A nanobody against a DUF6881 domain-containing protein

The surface this nanobody covers is formed by a helix, several strands and nearby loops of a DUF6881 domain-containing protein from Alphaproteobacteria. It mixes charged and polar side chains with aliphatic and aromatic ones. Every structure and outcome described here is computed, and none is measured.

Target sequence: MPSLKLPTYFGLPWPEPDLPPGEPEWMYYEIDVSRDAVCRSIEVFPDGRIERNSIEIEERGGRDCPSLIDVALKDGFEGTEPREMSRADFEKLWLNGVDTPFWNVG

Starting nanobody: EVQLVESGGGTVQPGGSLRLSCEVSGTISSISVMGWDRQAPGKQRELVATISGGGTAYYADSVKGRFAISRDKDKNTVYLEMNNLKPEDTAVYYCDVLQIYLDYGGTESSWGQGTQVTVSS

Residues are numbered sequentially along each chain, not by an antibody scheme. At the start, the binder's CDR1 touches target Val44, Pro46 and Lys92, and its CDR2 meets Gly48, Leu95 and Asn96. CDR3 reaches from the target's strands to Asp89, Lys92 and Leu93 on the helix. Each design makes substitutions in the binder, working from the best design so far.

1. Tyrosine 58, which rests against target Leu95, is changed to phenylalanine. Predicted affinity holds roughly level, and the starting design is kept. The ring still meets Leu95, which suggests that the hydroxyl contributes little.

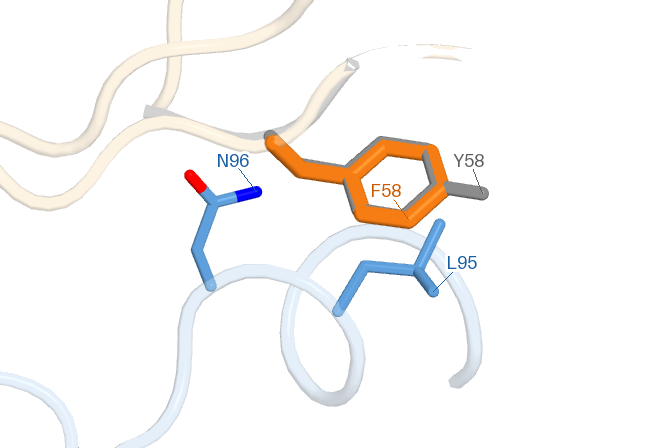
Tyrosine 58 to phenylalanine beside target Leu95 and Asn96, with the old side chain gray, the new one orange and target residues blue. In every panel, a dashed line is a polar contact in that particular model; the discussion ignores those that don't recur across predictions.

2. Valine 33 to glycine is paired with threonine 56 to serine. The valine lies against target Lys92, and the threonine has a backbone hydrogen bond with target Asn96. The design is inferior by the score. Neither new residue keeps a stable contact, and binder Ile31 and Ser52 lose their packing, although binder Thr107 reaches target Leu93. Smaller side chains may loosen both loops.

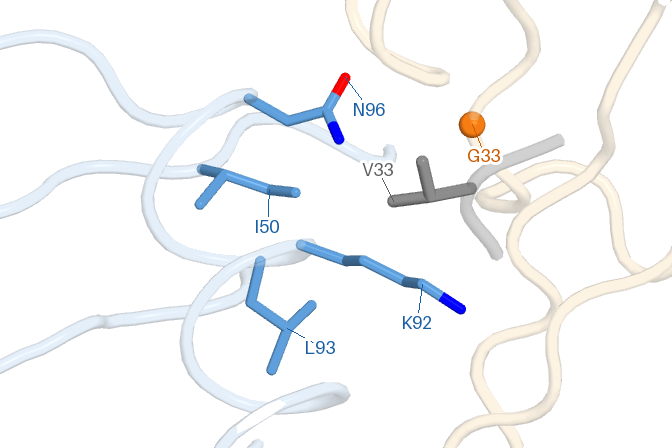
Valine 33 to glycine, with target Ile50, Lys92, Leu93 and Asn96.

3. Tyrosine 58 to arginine accompanies threonine 107 to alanine. The tyrosine touches target Leu95, while the threonine both touches and hydrogen-bonds to target Asp89. Predicted affinity falls. The binder cannot be placed reliably, so its new contacts are unknown; losing either the ring or the hydrogen bond could be responsible.

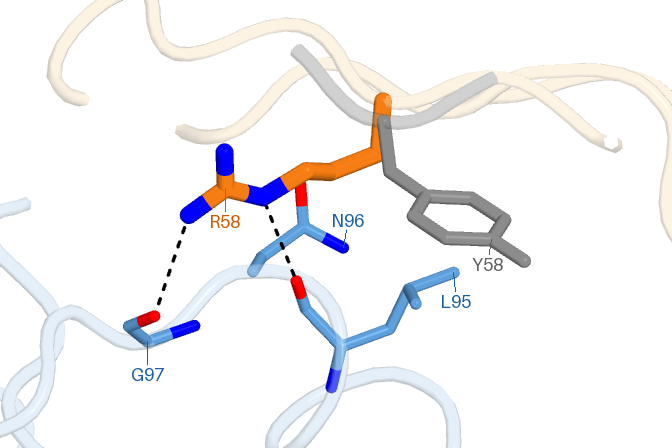
Tyrosine 58 to arginine, with target Leu95, Asn96 and Gly97.

4. Tyrosine 58 to leucine alters only the partner of target Leu95. This design scores as inferior to the start, and its placement is uncertain. Since phenylalanine is tolerated, a flat aromatic ring probably suits this end of the helix better than a branched aliphatic group.

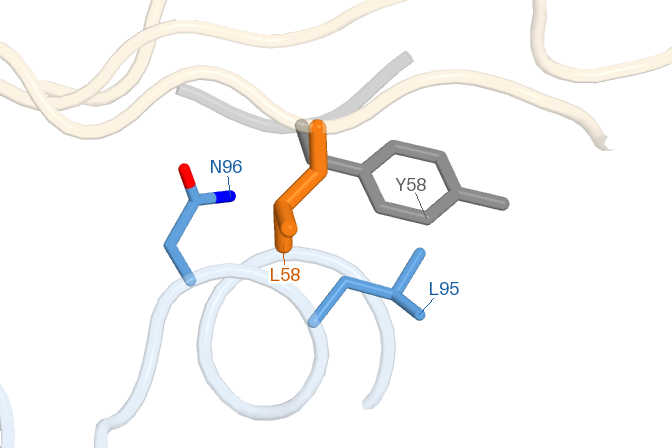
Tyrosine 58 to leucine, near target Leu95 and Asn96.

5. Threonine 50, hydrogen-bonded to target Asn96, becomes tyrosine. Predicted affinity is essentially unchanged, so the threonine stays. The tyrosine gives up that bond and leans on target Lys92, which binder Val33 no longer touches. Gain and loss appear to cancel.

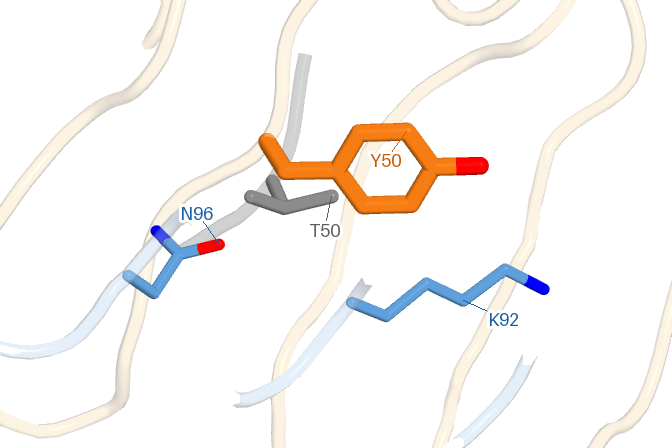
Threonine 50 to tyrosine, near target Lys92 and Asn96.

6. Leucine 98 to proline comes with glycine 106 to leucine. The original leucine nestles among target Asp89, Lys92 and Leu93; the glycine grazes target Arg83. Predicted affinity drops. Binder Pro98 lacks the Leu93 contact, Leu106 finds no lasting partner, and the nanobody shifts. Its Val33 moves from Lys92 to Leu93 and its Asp37 forms a salt bridge with Lys92, but its Ile31 and Ile100 leave target Val44. The lost nonpolar packing may outweigh the new bridge.

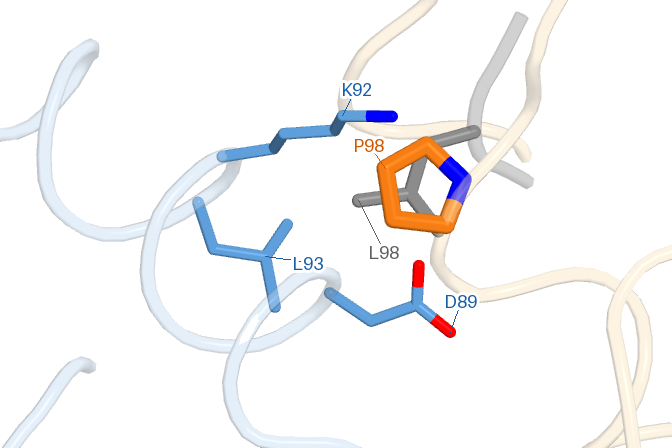
Leucine 98 to proline, with target Asp89, Lys92 and Leu93.

7. Glycines 53 and 54 both become alanine. The first skims target Asp47 and Gly48, and the second shares a backbone hydrogen bond with Gly48. The result is superior by the score and becomes the best design so far. Binder Ala53 only brushes Gly48, while Ala54 exchanges the hydrogen bond for packing against target Arg49. Added surface or a stiffer CDR2 could explain the gain, which cannot be assigned to either alanine alone.

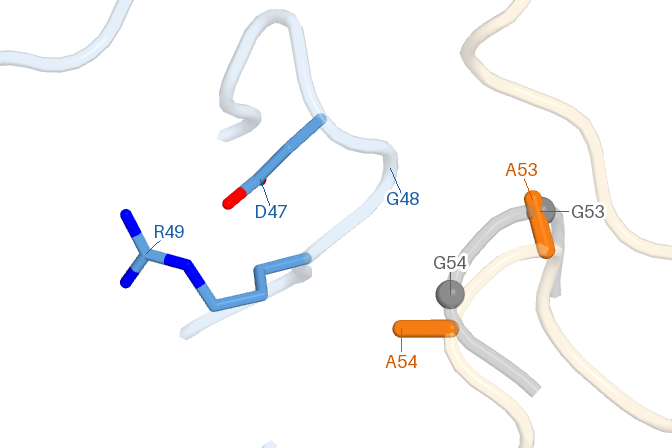
Glycines 53 and 54 to alanine, with target Asp47, Gly48 and Arg49.

8. Isoleucine 51 to leucine joins leucine 98 to threonine. The isoleucine hardly reaches target Asn96, whereas binder Leu98 contacts target Asp89, Lys92 and Leu93. Predicted affinity falls below that of the double-alanine design. Position 51 remains marginal. Binder Thr98 hydrogen-bonds to Lys92, which binder Thr50 now touches too, but it misses Leu93. That hydrophobic loss is a plausible cause.

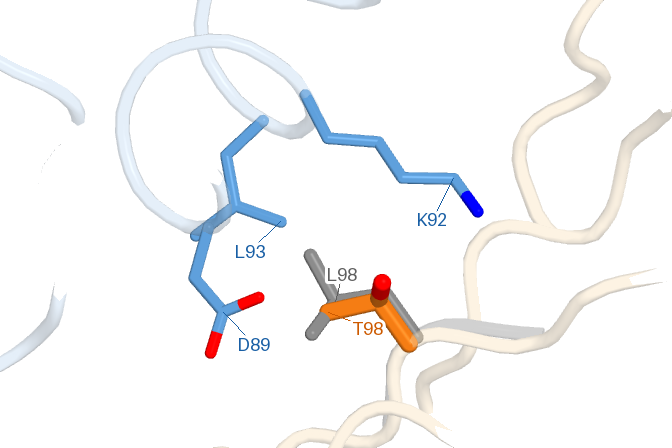
Leucine 98 to threonine, with target Asp89, Lys92 and Leu93.

9. Serine 30, lightly touching target Pro46 and Gly48, becomes valine, and serine 52, now with a backbone hydrogen bond to target Asn96, becomes isoleucine. By the score, the pair is inferior. The valine stays peripheral, the isoleucine presses on Asn96 without the bond, and binder Val33 and Ala54 lose target Asn96 and Arg49, respectively. Extra bulk may displace the loops.

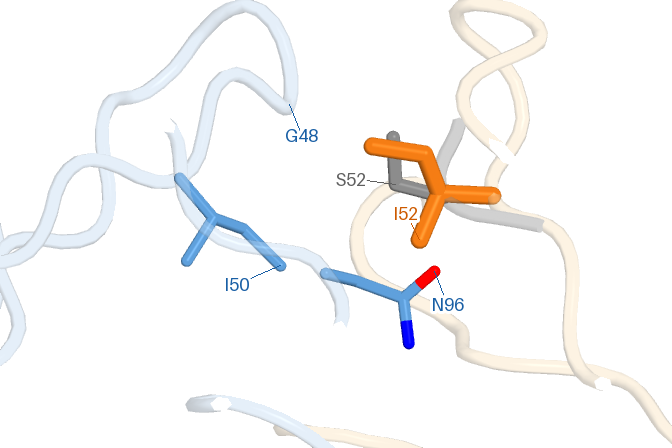
Serine 52 to isoleucine, with target Gly48, Ile50 and Asn96.

10. Threonine 56, which in the best design so far sits against target Asn96, is changed to proline. Predicted affinity declines. The proline makes only glancing contact with Asn96, perhaps because its constrained backbone, which has no amide hydrogen, fits poorly beside that polar residue.

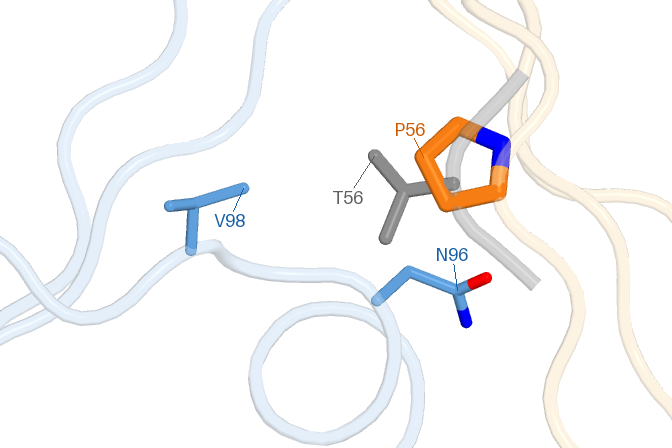
Threonine 56 to proline, near target Asn96 and Val98.

11. Isoleucine 100 to tyrosine is combined with tyrosine 104 to serine. The isoleucine lies on target Tyr28, Val44 and Leu93, and binder Tyr104 has a backbone hydrogen bond with target Arg83. The score marks this design as inferior. Binder Tyr100 misses Tyr28, and Ser104 has no consistent contact. A large ring may fit this hydrophobic patch less well, though either substitution could account for the result.

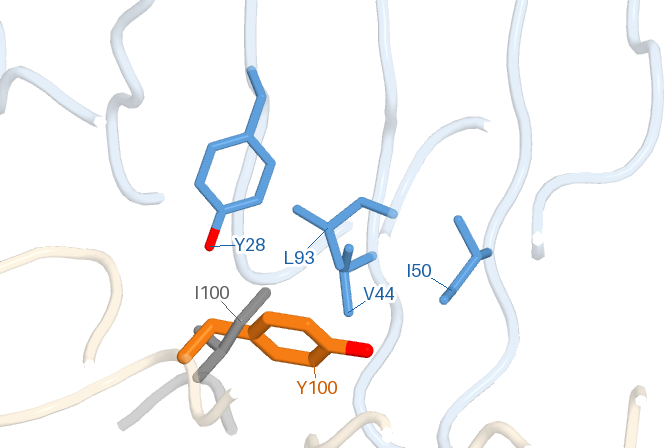
Isoleucine 100 to tyrosine, with target Tyr28, Val44, Ile50 and Leu93.

12. Serine 30, at the fringe of target Pro46 and Gly48, becomes arginine. Predicted affinity rises, and the substitution is carried forward with the two alanines. The arginine forms a salt bridge with target Glu25, the likely source of the gain, using length and charge that serine and valine lack. CDR3 also adjusts: its Thr107 gains target Tyr28 and Met85, its Ile100 leaves Leu93, and its Leu102 releases Glu25 and Trp26.

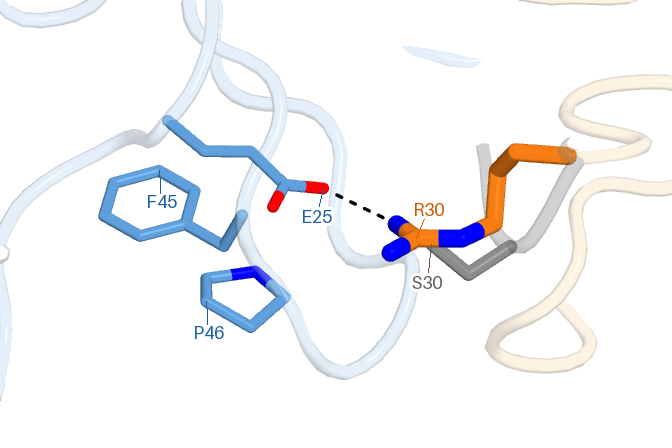
Serine 30 to arginine, with the old binder laid onto the new pose near target Glu25, Phe45 and Pro46.

13. Tyrosine 104 to aspartate is made alongside serine 109 to threonine. The tyrosine now lies against target Arg83, and the serine hydrogen-bonds to target Asp89. This design is superior by the score, and both substitutions are kept. Binder Asp104 makes a salt bridge with Arg83, while Thr109 preserves the bond to Asp89. Charge pairing is a plausible explanation, but neither change is tested alone.

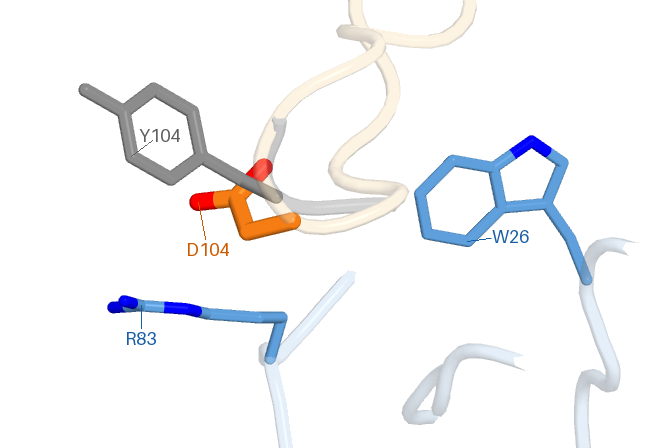
Tyrosine 104 to aspartate, near target Trp26 and Arg83.

14. Tyrosine 58 to leucine is paired with isoleucine 100 to valine. The tyrosine meets target Leu95, and the isoleucine now spans target Trp26, Tyr28 and Val44. Predicted affinity falls sharply. Binder Leu58 touches Leu95 and Asn96, but Val100 retains only Trp26. Thinner packing on the strands may compound the cost seen earlier for leucine at position 58.

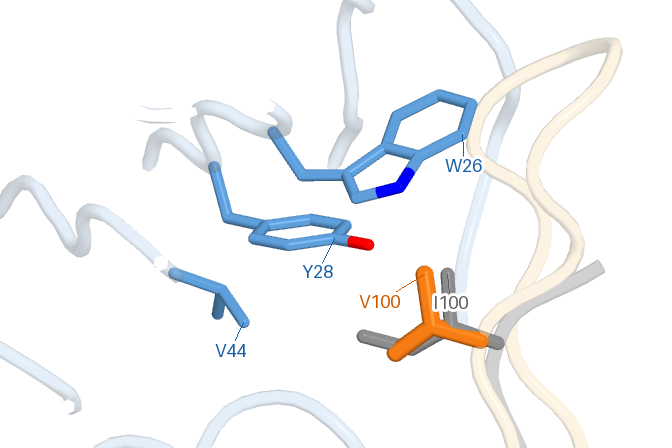
Isoleucine 100 to valine, with target Trp26, Tyr28 and Val44.

15. Leucine 98, still seated among target Asp89, Lys92 and Leu93, becomes aspartate. The design is far inferior by the score. The aspartate forms a salt bridge with Lys92 but loses the other two contacts. CDR3 also loses its bridge to target Arg83 and contacts with Tyr28, although CDR2 gains some with target Gly48 and Ile50. A carboxylate here probably pays for shedding water and for lying near Asp89.

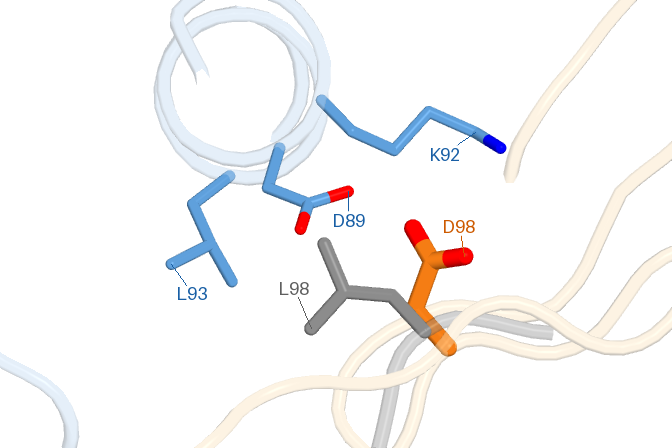
Leucine 98 to aspartate, with target Asp89, Lys92 and Leu93.

16. Glutamate 108, which just reaches target Asp89, becomes histidine. Predicted affinity stays about the same, and the substitution is not adopted. The histidine is equally peripheral, so this side chain seems to matter little.

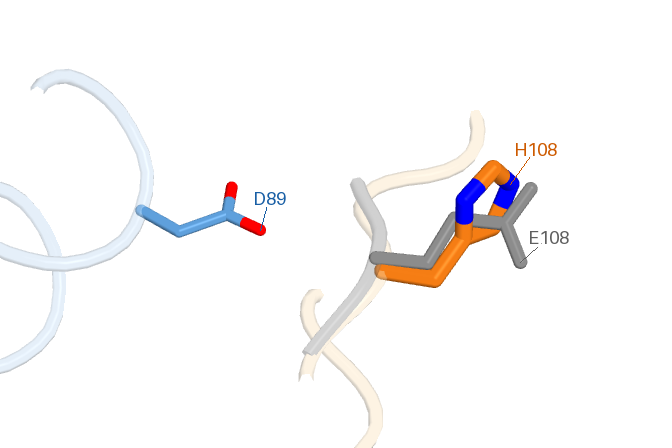
Glutamate 108 to histidine, near target Asp89.

Design 13 is the best overall, with a confidently modelled interface and a predicted affinity far above that of the start. It carries Arg30, Ala53, Ala54, Asp104 and Thr109.

Final nanobody: EVQLVESGGGTVQPGGSLRLSCEVSGTISRISVMGWDRQAPGKQRELVATISAAGTAYYADSVKGRFAISRDKDKNTVYLEMNNLKPEDTAVYYCDVLQIYLDDGGTETSWGQGTQVTVSS

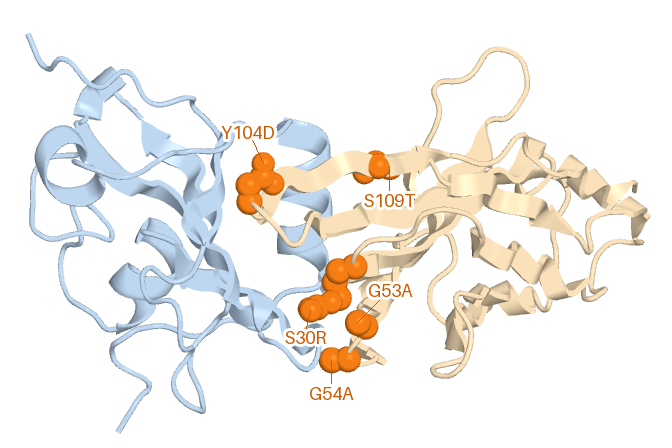
The final complex, with the target pale blue, the binder pale orange and side chains that differ from the start as orange spheres.

For this target, the predictions favor a hydrophobic center: binder Leu98 against the helix, Ile100 against target Trp26, Tyr28 and Val44, Val33 beside target Lys92, and an aromatic ring at position 58 on target Leu95. Around it they favor complementary charges, with binder Arg30, Asp96 and Asp104 facing target Glu25, Lys92 and Arg83, respectively. Hydroxyl-bearing residues at binder positions 107 and 109 suit target Asp89, threonines at 50 and 56 suit target Asn96, and the alanine pair at 53 and 54 suits target Gly48 and Arg49.

The predictions disfavor aspartate at binder position 98, leucine at 58 and proline at 56. Less certainly, because the evidence comes from paired substitutions, they also disfavor proline or threonine at 98, resizing Ile100, trimming Val33 and enlarging Ser52. In these models, a new salt bridge accompanies a gain at the edge of the interface, but does not make up for lost packing at its center.